# Reshaping a minibinder against a terminase domain

The starting design is an 87-residue helical minibinder that rests its first and third helices against the target, a terminase ATPase subunit N-terminal domain-containing protein from Actinomycetes.

Target sequence: MPAPTASLPQRKKPTKKPGTAKRLKPHEVDELIATYQAGTNVYKLGERFGINRQTVSTILKRHGVQIRKRSLTEEEIDEAVQFYGQGWSLTRIGQHFGVDSRTVRSRLLERGVRISKR

Starting binder: SLIRRVRRYVNKAFINIINAMQYLRNGDKKKALRYYKIAQKYRKIARKLLKKAKNSKDKKYRKRIERYLKRLAKKQKEFIRLIKKLS

Binder helix 1 runs from the target's acidic Glu75 and Asp78, across Val81, Tyr84 and Gly85, to a loop carrying Gly112, Val113 and Arg114. Helix 3 lies alongside, reaching target Glu75, Gln82, Gly85 and Gln86. Every structure and effect described here is predicted, and none comes from measurement.

Each candidate is compared with the parent sequence, the best design so far. Its mutations carry forward only if it improves on that parent.

## The central patch and its surroundings

Q: What does F14Y+I18S+Y68P do? Binder Phe14 and Tyr68 both lean on target Gln82, while Ile18 covers target Tyr84 and Gly85.

A: Computed binding drops sharply, and no reliable bound arrangement emerges. Proline probably disrupts helix 3, and serine gives up nonpolar surface, but their effects cannot be separated here.

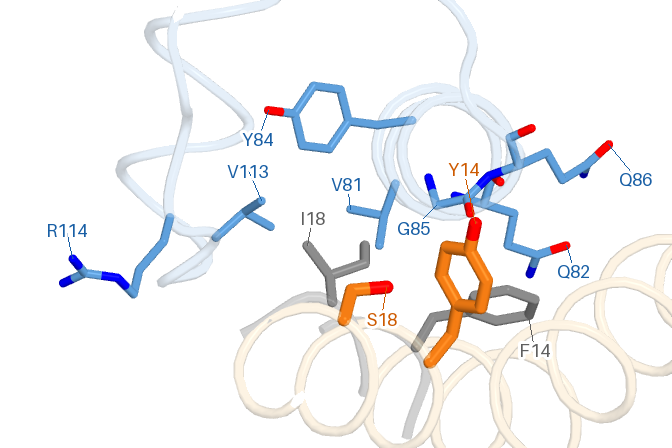
I18S and F14Y overlaid on the parent's pose, with old side chains gray, new ones orange and target residues, including Gln82, Tyr84 and Gly85, blue. These views use one predicted model apiece and draw its polar contacts as dashes; a bond that most other predictions lack is treated as absent in the text.

Q: Does K70A matter? This helix 3 lysine has no lasting contact with the target.

A: Predicted binding is about the same. Alanine stays clear of the target too.

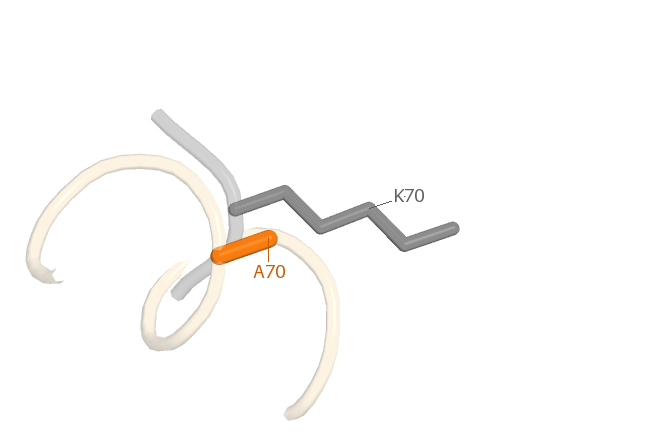
K70A, with no target residue near enough to draw.

Q: How does I15V+I18Y fare? Binder Ile15 nestles among target Val81, Arg111, Gly112 and Val113, and Ile18 meets target Tyr84 and Gly85.

A: This candidate is a poorer predicted binder and cannot be placed with confidence. Tyrosine may be too bulky, though this pair alone cannot show which mutation is responsible.

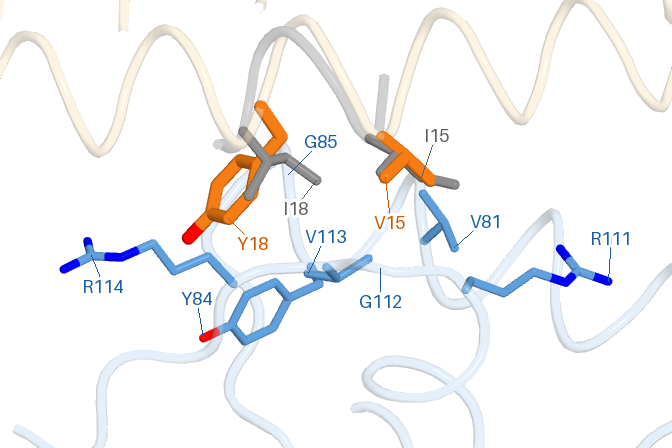
I15V and I18Y beside target Val81, Tyr84, Gly85 and Val113.

Q: What about V10E, at a helix 1 valine with no regular target partner?

A: Computed binding holds about level. Glutamate finds no partner either. Binder Phe14 gains contact with target Val81 and Gly85, and binder Arg64 settles against target Glu75, without evident benefit.

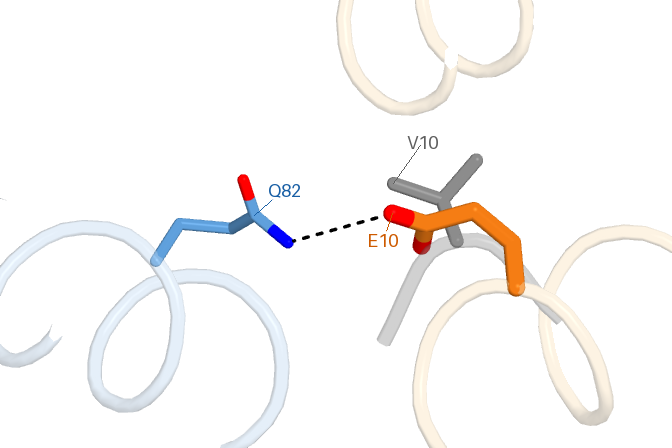
V10E near target Gln82.

Q: And I15V alone, trimming the isoleucine that touches target Val81, Arg111, Gly112 and Val113?

A: It is predicted to bind more tightly and becomes the parent sequence. Valine reaches the same residues, so the contacts do not explain the gain; it may simply fit more comfortably. The result points to I18Y as the liability in the earlier pair.

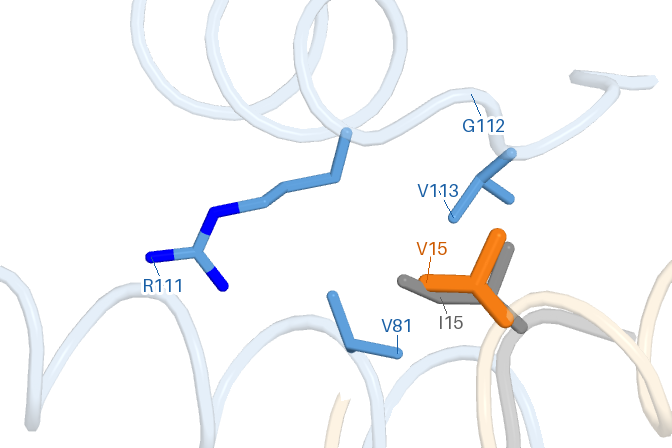
I15V among target Val81, Arg111, Gly112 and Val113.

## The polar ends of the interface and beyond

Q: What follows from R7Q+N11Y+N26Y? Binder Arg7 forms a salt bridge with target Asp78, Asn11 hydrogen-bonds to target Asp78 and Arg111, and Asn26 has no consistent contact.

A: Computed binding falls steeply, leaving no convincing pose. Losing the salt bridge while putting a large ring into a small polar site is a plausible cause.

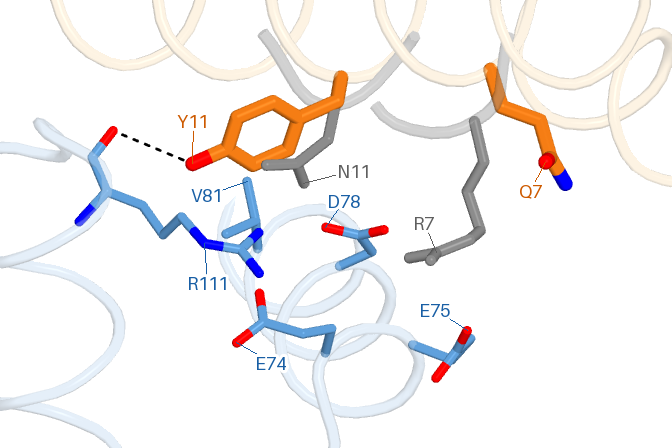
N11Y and R7Q near target Glu75, Asp78 and Arg111.

Q: What happens with Q22S+Y68S? Binder Gln22 lies against target Arg114 and hydrogen-bonds to its backbone. In this parent, Tyr68 hydrogen-bonds to target Glu79 and also touches Gln82.

A: Computed binding goes up, and both mutations join the parent sequence. Ser22 still touches and hydrogen-bonds to target Arg114, while Ser68 hydrogen-bonds to target Gln82. Smaller polar side chains may let the helices seat more easily, though neither mutation can take sole credit.

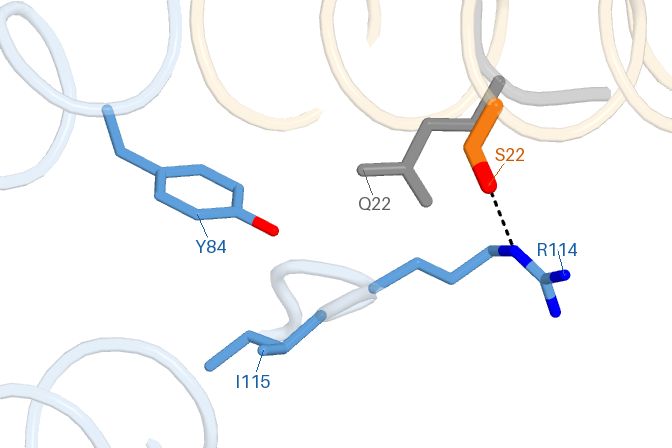
Q22S beside target Tyr84, Arg114 and Ile115.

Q: Does the charge reversal R47E register? Binder Arg47 sits on helix 2, off the interface.

A: The prediction hardly moves. Glutamate also leaves the target alone, which probably explains why either charge serves.

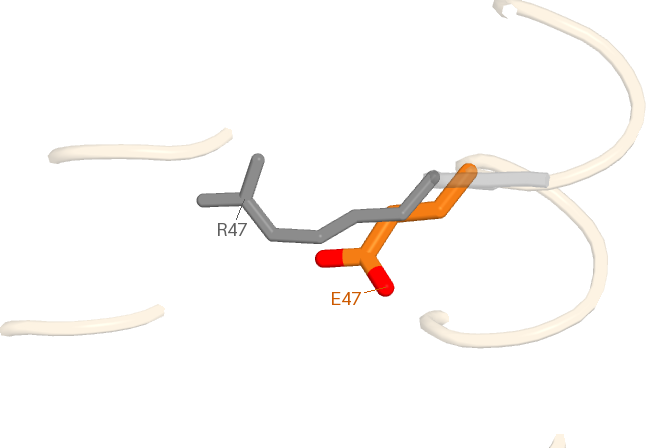
R47E, with no target residue in drawing range.

Q: What does N11D change? Binder Asn11 rests on target Asp78 and hydrogen-bonds to target Arg111.

A: The candidate is predicted to bind much more weakly. Asp11 gains a salt bridge with Arg111 but brings negative charge close to Asp78, and binder Lys75 no longer rests against target Gly85. Repulsion likely outweighs the new attraction, whereas a neutral amide can sit comfortably between opposite charges.

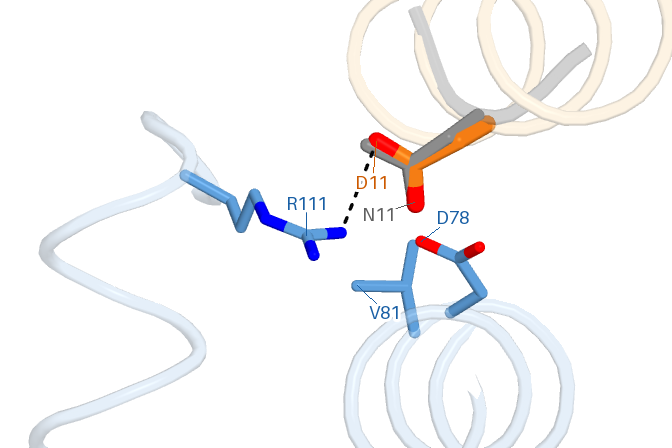
N11D beside target Asp78, Val81 and Arg111.

## Helix 1 along Tyr84 and the target loop

Q: Where does I18T+S22I+Y23M lead? Binder Ile18 spans target Val81, Tyr84 and Gly85, while Ser22 and Tyr23 each touch and hydrogen-bond to target Arg114.

A: To a far poorer predicted binder with an uncertain placement. The mutations make a nonpolar contact more polar and strip the hydroxyls from beside Arg114, probably mismatching both sites.

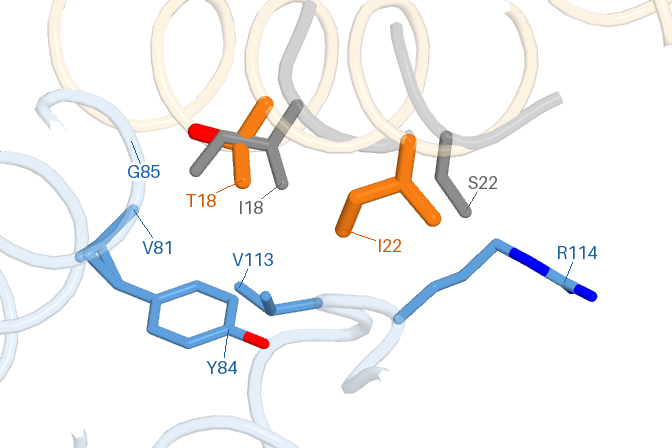
I18T and S22I near target Val81, Tyr84, Gly85 and Arg114.

Q: How about V15A+Y23W? Binder Val15 sits against target Arg111, Gly112 and Val113, and Tyr23 hydrogen-bonds to target Arg114.

A: Computed binding goes down. Ala15 only grazes target Val81, Arg111 and Val113, while Trp23 lies against Arg114 without the hydrogen bond. Alanine may be too small where valine suffices, but either loss could contribute.

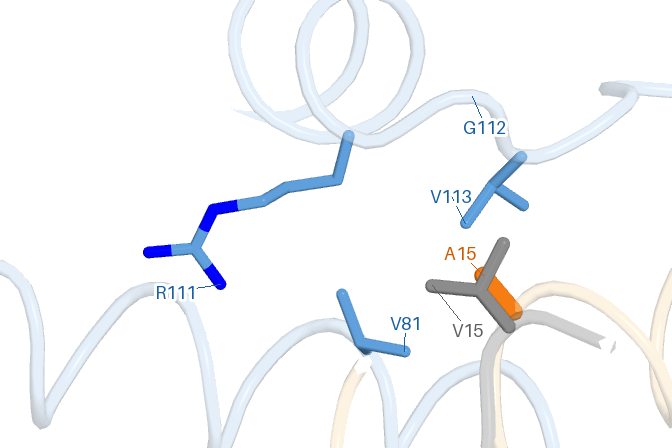
V15A among target Val81, Arg111, Gly112 and Val113.

Q: What does I18V do to the binder's contact with target Val81, Tyr84 and Gly85?

A: This candidate is predicted to bind more weakly. Val18 retains only Tyr84. The substitution that helps at position 15 hurts here, apparently because isoleucine's extra carbon is needed to span the patch.

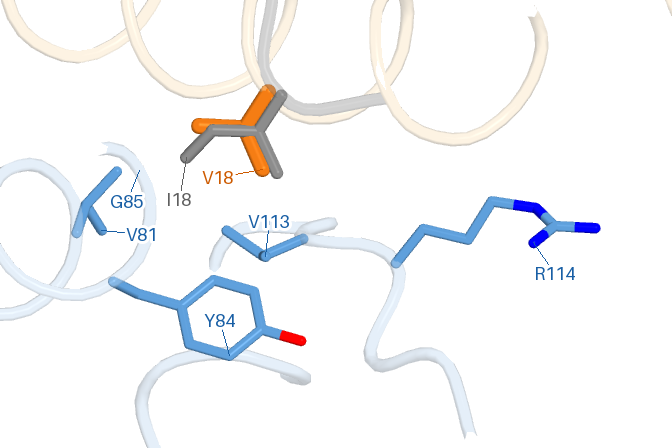
I18V beside target Val81, Tyr84 and Gly85.

Q: What comes of V10M+S22I? Binder Val10 just brushes target Gln82, and Ser22 hydrogen-bonds to target Arg114.

A: Computed binding drops a long way. Met10 makes no lasting contact, and Ile22 touches Arg114 without a hydrogen bond. Since position 10 tolerates glutamate in an earlier parent, S22I is the likelier cause, though it is not tested alone.

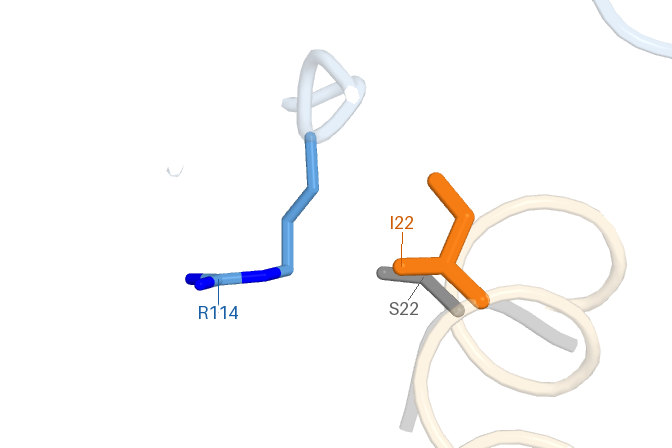
S22I next to target Arg114.

Q: How does F14E+V15E+K75N turn out? Binder Phe14 touches target Gln82, Val15 meets target Arg111 through Val113, and binder Lys75 hydrogen-bonds to the backbone of target Gly85.

A: It is a much poorer predicted binder, with no dependable docking position. Burying charged groups where nonpolar side chains sat is probably costly, even with target Arg111 nearby.

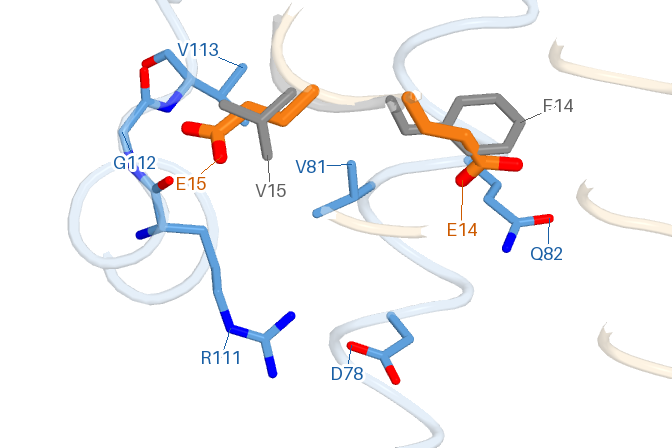
V15E and F14E overlaid on the parent's pose, near target Val81, Gln82, Arg111 and Val113.

## The rim and the outer surfaces

Q: What is the effect of N26E+R64K+R71I? In this parent, binder Asn26 skims target Arg114, Arg64 has no stable partner, and Arg71 hydrogen-bonds to target Gln82.

A: The result is a better predicted binder, and all three mutations enter the parent sequence. Glu26 forms a salt bridge with target Arg114, Lys64 pairs with target Glu75 and Glu79, and Ile71 rests on target Gln86. Binder Asn11 also gains a hydrogen bond to the backbone of target Asp78 and contact with Val81, while binder Lys75 loses its close fit against target Gly85. Complementary charges at both ends plausibly help, but the individual contributions are unresolved.

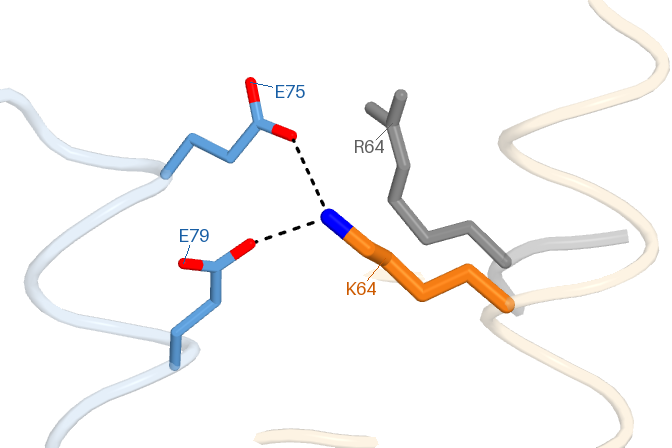
R64K beside target Glu75 and Glu79.

Q: Does V6T+K60R shift anything? Neither binder residue, on helices 1 and 3 respectively, regularly meets the target.

A: Computed binding is essentially unchanged. The replacements also stay out of the interface.

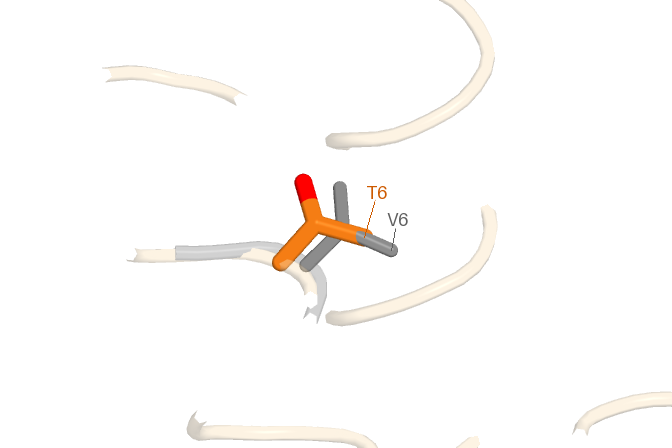
V6T, with no target residue close enough to show.

Q: And V10Y+N19Y+Y61V? Binder Val10 lightly touches target Gln82, Asn19 hydrogen-bonds to the backbone of target Gly112 and Arg114, and Tyr61 hydrogen-bonds to target Glu75.

A: The candidate is predicted to bind far more weakly, and its pose is unresolved. Tyrosine probably cannot reproduce asparagine's compact grip on the loop backbone, although the other mutations may share the blame.

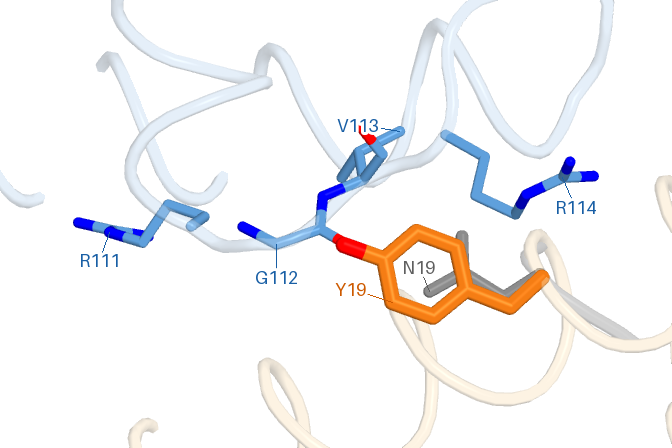
N19Y overlaid on the parent's pose, beside target Arg111 through Arg114.

Q: What about I65V, at a helix 3 isoleucine that does not engage the target?

A: Predicted binding stays much as it is. Valine makes no consistent contact either.

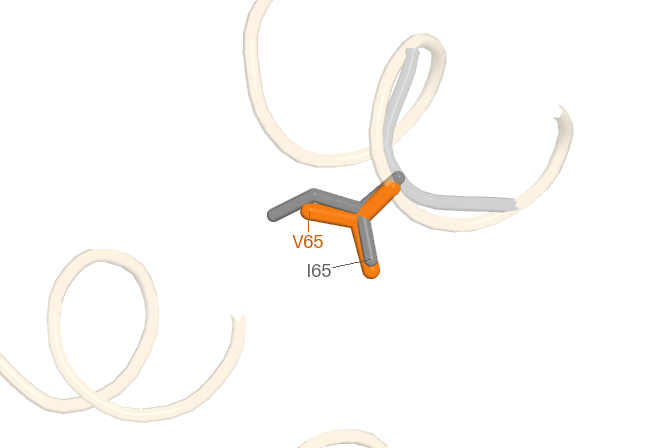
I65V, with no target residue near enough to appear.

Q: How does K31T+D58Y compare? Binder Lys31 on helix 2 and Asp58 in a loop both lack target partners.

A: There is no appreciable change in computed binding, presumably because both new residues remain outside the interface.

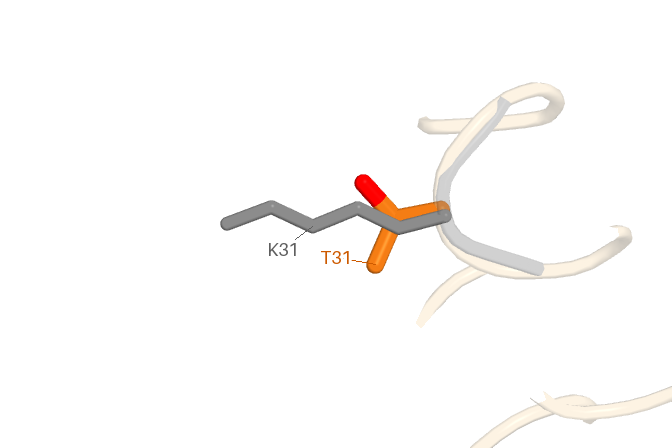
K31T, with no target residue within drawing distance.

## The whole interface

The best design carries I15V+Q22S+N26E+R64K+Y68S+R71I. It is a far better predicted binder than the starting design, and its interface is modelled with confidence.

Final binder: SLIRRVRRYVNKAFVNIINAMSYLREGDKKKALRYYKIAQKYRKIARKLLKKAKNSKDKKYRKKIERSLKILAKKQKEFIRLIKKLS

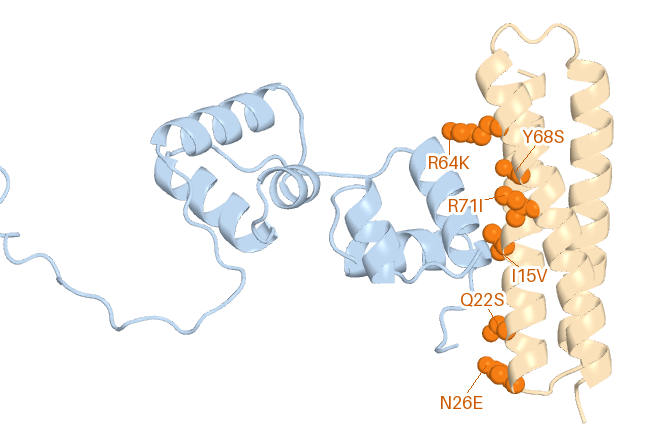
The final complex, with the target pale blue, the binder pale orange and side chains that differ from the start as orange spheres.

At the centre, the predictions favor closely sized nonpolar side chains: valine at binder position 15 against the target loop, and isoleucine at 18 across target Val81, Tyr84 and Gly85. Binder Phe14 remains beside target Gln82, though it is never changed alone.

Around that centre, they favor neutral hydrogen-bonding groups. Binder Asn11 links target Asp78 and Arg111, Asn19 holds the loop backbone, Ser22 and Tyr23 engage target Arg114, and Ser68 meets target Gln82.

At the rim, the favored design matches charges, with binder Arg7 facing target Asp78, Lys64 facing target Glu75 and Glu79, and Glu26 facing target Arg114. Binder Tyr61, Ile71 and Lys75 complete the helix 3 edge. Much of this support comes from combined mutations, so single contributions are less certain.

The clearest things to avoid are negative charge at binder position 11 and a shorter or much bulkier residue at 18. Combined mutations also argue against charges in the nonpolar centre, large rings at 11 or 19, loss of the hydroxyls at 22 and 23, and proline within helix 3. The substitutions confined to positions outside the interface make little predicted difference.